Student: The target is a putative transcriptional regulator from Thermotogae, possibly just one domain of it: MDIGKLATEMNRGFIQLLMMVMLDEPMYGYEIVRTLQERNFIIDENTLYPLLRRLEEKEILASEWRVEENKPRKYYSISDAGRKVREDLLKIWQEQDRLIKSFVGEE

The starting design is an 80-residue minibinder: SLNDIPLGPGPVTDREFEALAREFRRLVAAQGIDPRPAEEVVRMMRVAAKEEGWTGQDVREFFQWMLRVLIQRHREEQAQ

Co-folded model of the target and the binder:
Amino acid sequence: MDIGKLATEMNRGFIQLLMMVMLDEPMYGYEIVRTLQERNFIIDENTLYPLLRRLEEKEILASEWRVEENKPRKYYSISDAGRKVREDLLKIWQEQDRLIKSFVGEE
Amino acid sequence: SLNDIPLGPGPVTDREFEALAREFRRLVAAQGIDPRPAEEVVRMMRVAAKEEGWTGQDVREFFQWMLRVLIQRHREEQAQ
């Protein structure tokens, strides 16, 4: 069994929620990757950028362009619609966490 | 128009990028704006789009936004 594939499957929904939580303040792609690395979470850029685009297409994230230090940067932030989705998903996550803990013996 | 250039859904291809850049440069020239800042923008965006994996739609939106910025700057310079 390749544990890497199982971890990828488990992380798919988690990473979406994580983006919604992190992007309360605008951030661009490199900044997101670096912030997660500082928290010991490694995400492949080839996974991150398509995810950000999908969330933007769903209007969960908004984006804006800036040129800073002579570089174009695409900033992402959570939208108003995204805040509502985030609230609902956080409740779902909390219940799932509680359920797992109830069987593991931590609640 | 930048909106008239056909674009696929994946990362921008070289052909798509150059078509967008050509139209962006034409629109800048049509405004009578100094082409040098626009050429610098195209060079920077070419590199960044490849590094970031931006789509043709992303590049189109960037050039549309940048055109508005350059037009506004040009008008402010003319008012001086």
């Amino acid at each position: 069994m390749d544990i890497g594939k199982l971890a990828t499957e488990m992380n798919r929904g988690f990473i979406q929620l994580l983006m919604m939580v992190m992007l309360d303040e605008p951030m661009y792609g490199y900044e997101i990757v670096r912030t997660l690395q500082e928290r010991n979470f490694i995400i492949d850029e080839n996974t991150l950028y398509p995810l950000l685009r999908r969330l933007e297409e769903k209007e969960i994230l908004a984006s804006e362009w800036r040129v800073e230090e002579n570089k174009p940067r695409k900033y992402y932030s959570i939208s108003d619609a995204g805040r509502k989705v985030r609230e609902d998903l956080l409740k779902i996550w909390q219940e799932q966490d509680r359920l797992i803990k109830s069987f593991v013996g931590e609640e | 128009s930048l909106n008239d250039i056909p674009l696929g859904p994946g990362p921008v291809t070289d052909r798509e990028f150059e078509a967008l850049a050509r139209e962006f440069r034409r629109l800048v020239a049509a405004q009578g704006i100094d082409p040098r800042p626009a050429e610098e923008v195209v060079r920077m965006m070419r590199v960044a789009a490849k590094e970031e994996g931006w789509t043709g739609q992303d590049v189109r939106e960037f050039f549309q936004w940048m055109l508005r910025v350059l037009i506004q700057r040009h008008r402010e310079e003319q008012a001086q």

How does it sit?

Tutor: Every structure and outcome here comes from computation, so "better" and "worse" describe predictions, not measured affinities. The binder's second and third helices cover a patch around target W65, V67 and P72. Binder M44, M45, A48, W54 and F62 all touch P72, and the binder's own W65 meets target W65. Nearby, binder D58 forms salt bridges with target R53 and K74, binder E52 hydrogen-bonds to target Y49, and binder E61 lies close to the like-charged target E56.

Student: What happens with D58E and F62Q? Binder D58 holds those salt bridges, and F62 rests on target W65, V67 and P72.

Tutor: This variant is predicted to bind far worse, with no reliable placement on the target. Polar glutamine probably cannot replace a ring on that hydrophobic patch. The start remains the incumbent, our best design so far.

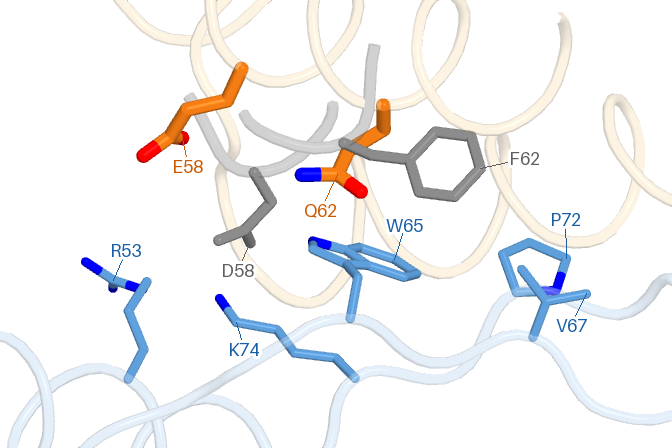
Binder edits F62Q and D58E, with old side chains gray, new ones orange, and target R53, W65, V67, P72 and K74 blue. These views use one predicted model apiece and draw its polar contacts as dashes; some don't hold up in repeat predictions, and the text doesn't count them.

Student: And D58E with W65F? The binder's tryptophan touches target W65, R66 and V67.

Tutor: That pair is predicted to bind better, and both edits enter the incumbent. E58 keeps both salt bridges and also packs against target R53, perhaps through its extra length. F65 retains target W65 and R66. Either edit could supply the gain.

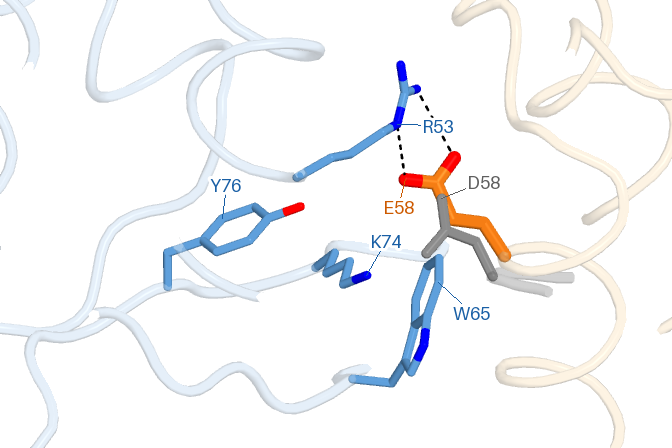
D58E beside target R53, W65, K74 and Y76.

Student: What about A48V and F65I? Binder A48 touches target P72, and F65 touches target W65 and R66.

Tutor: Predicted binding is far worse, and no dependable pose emerges. Valine may crowd the proline, or isoleucine may be a poor substitute for a flat ring.

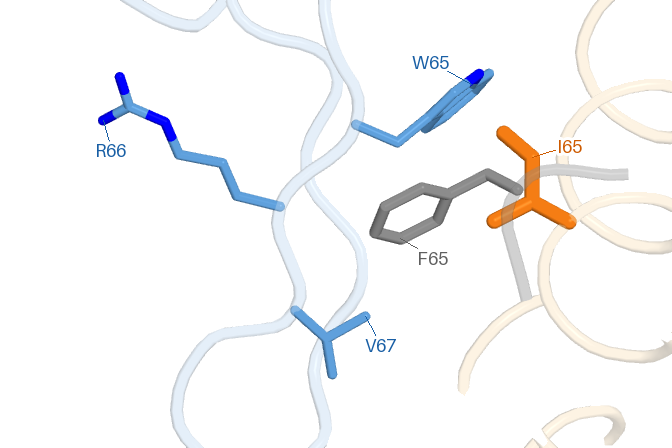
F65I beside target W65, R66 and V67.

Student: Binder E52 now lies near the like-charged target E45, while F62 still covers the hydrophobic patch. How do E52V and F62D fare?

Tutor: They are predicted to bind far worse, leaving the placement uncertain. Burying aspartate's charge against nonpolar side chains is the likelier problem.

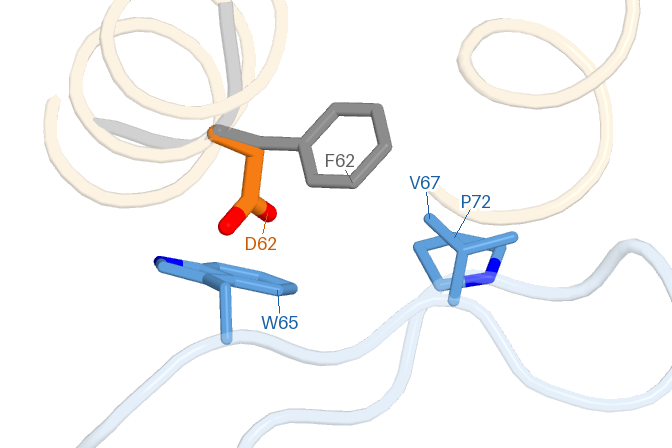
F62D, laid onto the earlier pose, with target W65, V67 and P72.

Student: Take R43Y and A48F. Binder R43 has no steady partner, and A48 sits against target P72.

Tutor: The prediction is far worse binding. Y43 stays unengaged, while F48 reaches target K71 and P72. Binder M44 loses target K71, and F65 loses target R66, suggesting that bulk at 48 disturbs the surrounding fit.

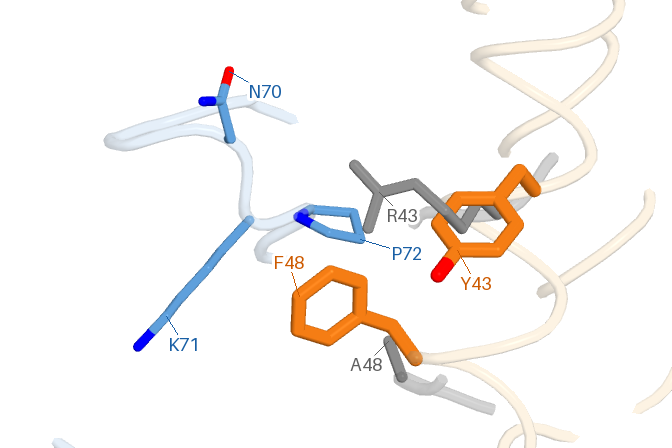
A48F and R43Y, with target N70, K71 and P72.

Student: What of E58L and F62Y, at the salt bridges and the hydrophobic patch respectively?

Tutor: This variant is predicted to bind worse. The binder shifts, with L58 against target Y49 and W65, and Y62 keeping target W65 and P72 but losing V67. Binder E51 gains a salt bridge to target K71, which apparently does not offset the losses.

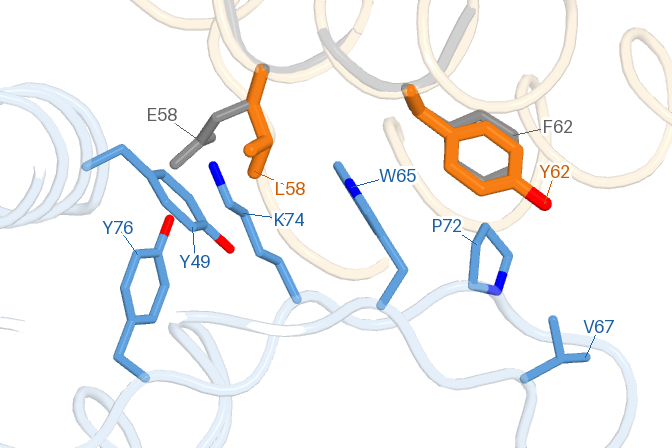
E58L and F62Y near target Y49, W65, V67 and P72, with the old binder laid onto the new pose.

Student: And F62T with M66R? Binder F62 covers the patch, whereas M66 only grazes target V67.

Tutor: Binding is predicted to be far worse, with no trustworthy arrangement. Threonine probably covers too little of the patch, and arginine may add an unwelcome charge beside it.

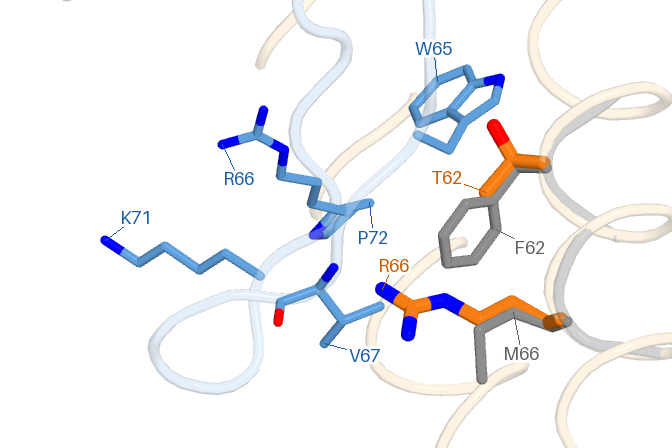
F62T and M66R, laid onto the earlier pose, near target W65, V67 and P72.

Student: Consider E58D and E61L. Binder E58 pairs with target R53 and K74, while E61 touches target W65 and also pairs with K74.

Tutor: Together they are predicted to bind far worse, and the pose is unresolved. Since aspartate makes both salt bridges in the starting design, losing the charge at 61 is the stronger suspect.

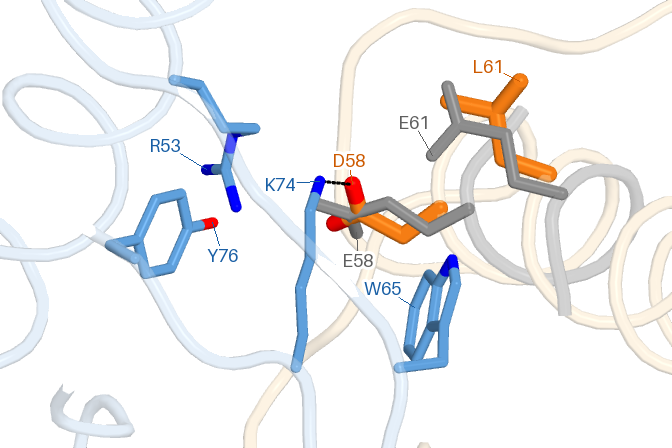
E58D and E61L beside target R53, W65, K74 and Y76.

Student: What if E52H and E58Y replace the acid near target E45 and the acid bridging target R53 and K74?

Tutor: Predicted binding is about the same, so the incumbent stays. H52 touches target Y30 and hydrogen-bonds to E45. Y58 lies against target Y49, W65 and K74 and hydrogen-bonds to Y76. These contacts plausibly compensate for the missing salt bridges.

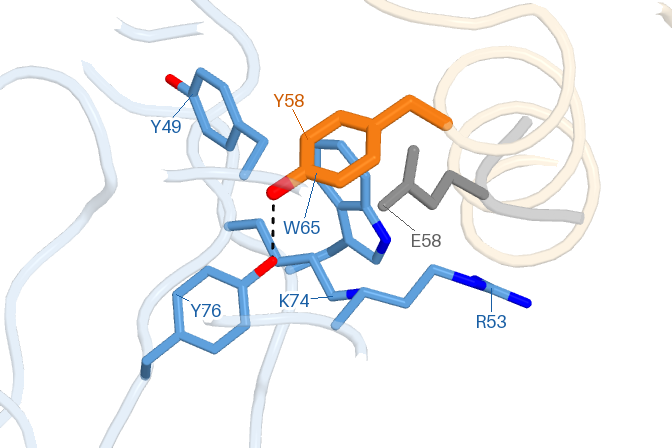
E58Y among target Y49, R53, W65, K74 and Y76.

Student: And replacing those same acids through E52R and E58I?

Tutor: That version is predicted to bind far worse, although R52 forms a salt bridge with target E45 and I58 touches target Y49 and W65. Isoleucine offers neither salt bridges nor tyrosine's hydrogen bond, which may matter, but the contacts do not explain so large a drop.

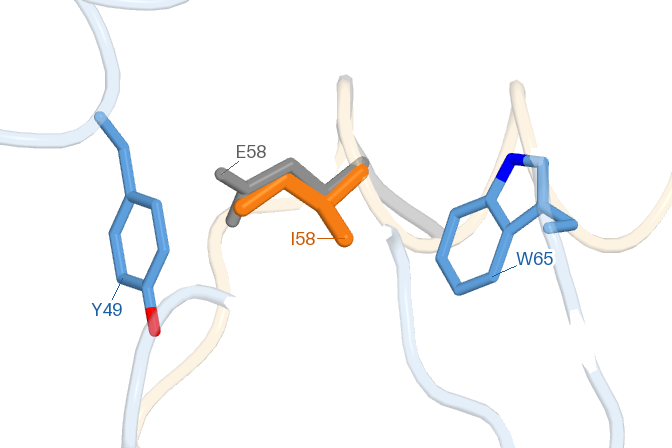
E58I near target Y49 and W65, with the old binder laid onto the new pose.

Student: Binder W54, in the loop, touches target Y49, W65 and K74. What about W54F, with E58D at the salt bridges?

Tutor: The prediction is essentially unchanged, and neither edit is kept. F54 touches only target W65, while D58 holds both bridges and also meets that tryptophan. A smaller ring and a shorter acid seem tolerable together.

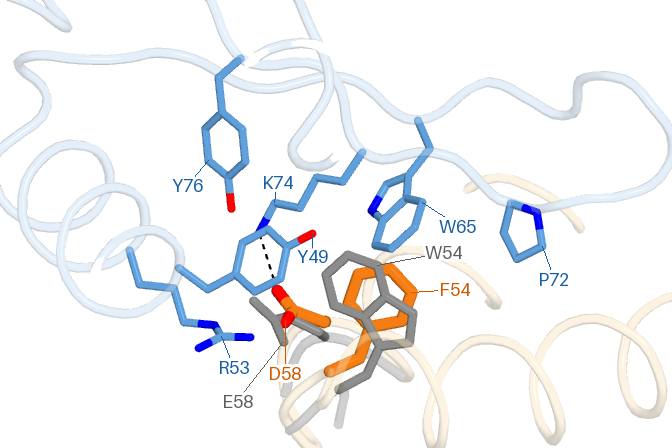
E58D and W54F near target Y49, R53, W65 and K74.

Student: How about W54Y at that same loop contact, with I71E, where the binder has no steady partner?

Tutor: This variant is predicted to bind better and becomes the incumbent. Y54 rests on target W65, which binder M45 also regains, while E71 remains unengaged. Tyrosine may fit the loop better, but phenylalanine gives similar contacts, so an indirect effect of I71E is also possible.

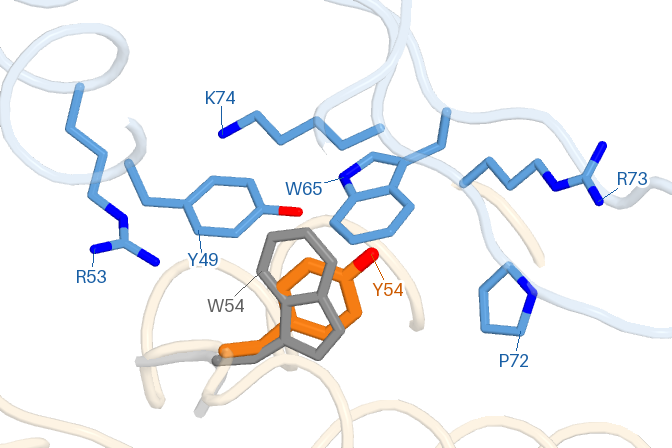
W54Y near target Y49, W65, P72 and K74.

Student: Binder Y54 and F65 both lean on target W65. What do Y54L and F65V do?

Tutor: They are predicted to bind worse. L54 scarcely reaches that tryptophan, V65 still touches it, and binder E52 loses a hydrogen bond to target Y49. The smaller side chains probably cover the surface less fully than rings.

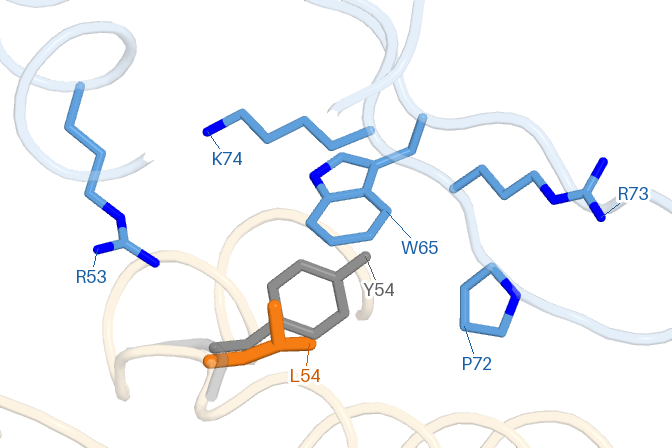
Y54L near target R53, W65, P72 and K74.

Student: And E58S with F62L? The old residues hold the salt bridges and cover target W65, V67 and P72.

Tutor: Far worse binding is predicted, without a credible pose. Serine cannot form salt bridges, and leucine may lack the shape the patch needs, though their effects cannot be separated.

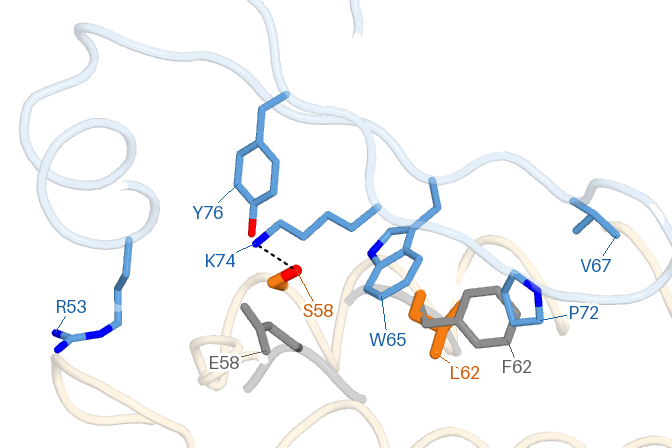
E58S and F62L with target R53, W65, V67, P72 and K74.

Student: Suppose F62L comes instead with Y54E, changing the loop residue that rests on target W65?

Tutor: It too is predicted to bind far worse, and its placement is unreliable. Removing both rings from around that tryptophan, while introducing a charge, probably undoes the central packing.

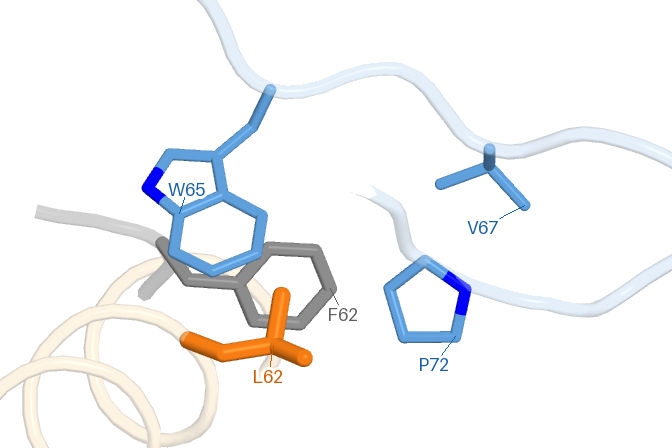
F62L beside target W65, V67 and P72.

Student: What about Y54A and E61D? Binder Y54 touches target W65, and E61 pairs with target K74 near E56.

Tutor: The pair is predicted to bind far worse, with no clear docking position. Alanine gives up the ring's surface, and aspartate may be too short to reach the lysine.

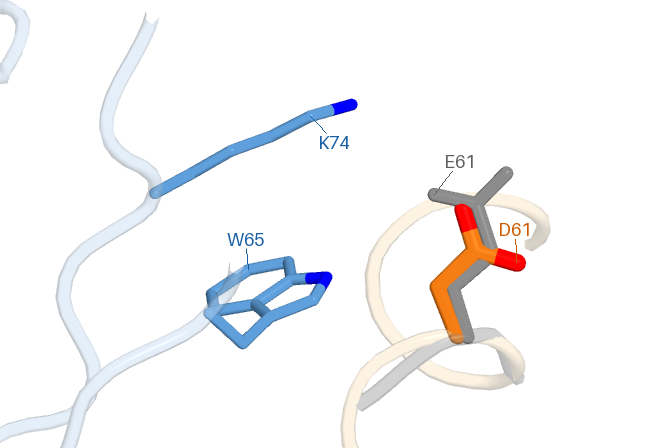
E61D, laid onto the earlier pose, with target W65 and K74.

Student: And V42I with E52V? Binder V42 has no steady contact, while E52 hydrogen-bonds to target Y49 and lies near target E45.

Tutor: This variant is predicted to bind better, so both edits are kept. I42 stays off the target, and V52 packs against Y49. Trading charge repulsion for nonpolar contact is a plausible reason, though V42I may contribute. It also points to F62D as the trouble in the earlier E52V variant.

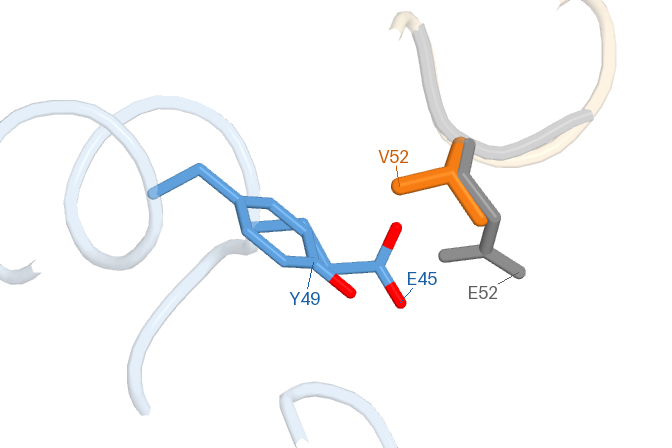
E52V beside target E45 and Y49.

Student: Which design is best overall?

Tutor: That last incumbent, which carries V42I, E52V, W54Y, D58E, W65F and I71E. It is predicted to bind far better than the start, with a confidently modelled interface.

Its sequence is: SLNDIPLGPGPVTDREFEALAREFRRLVAAQGIDPRPAEEVIRMMRVAAKEVGYTGQEVREFFQFMLRVLEQRHREEQAQ

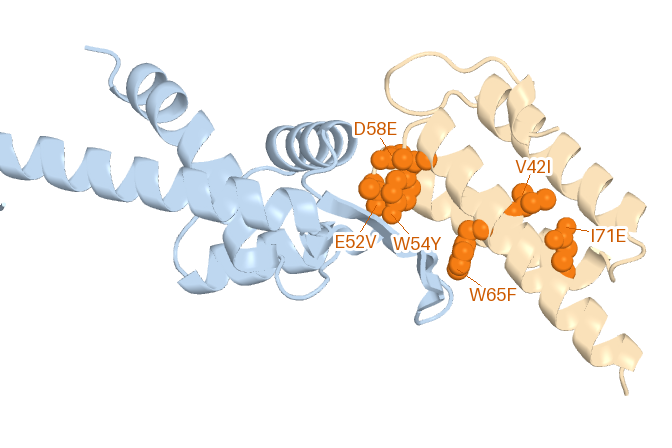
The final complex, with the target pale blue, the binder pale orange, and side chains that differ from the start as orange spheres.

Student: So what does this target want from a binder?

Tutor: The predictions favor hydrophobic cover over target W65, V67 and P72: phenylalanine at binder 62, aromatic rings at 54 and 65, and M44, M45 and a small A48 alongside. They favor glutamate at binder 58, facing target R53 and K74, and at 61, facing K74, although aspartate or tyrosine at 58 holds level in some pairings. At binder 52, valine appears to suit target Y49 without repelling E45.

They argue against replacing F62, enlarging A48, removing the rings at 54 or 65, shortening or neutralizing E61, and putting leucine, isoleucine or serine at 58. Because the edits come in pairs, each preference for a single position remains an inference.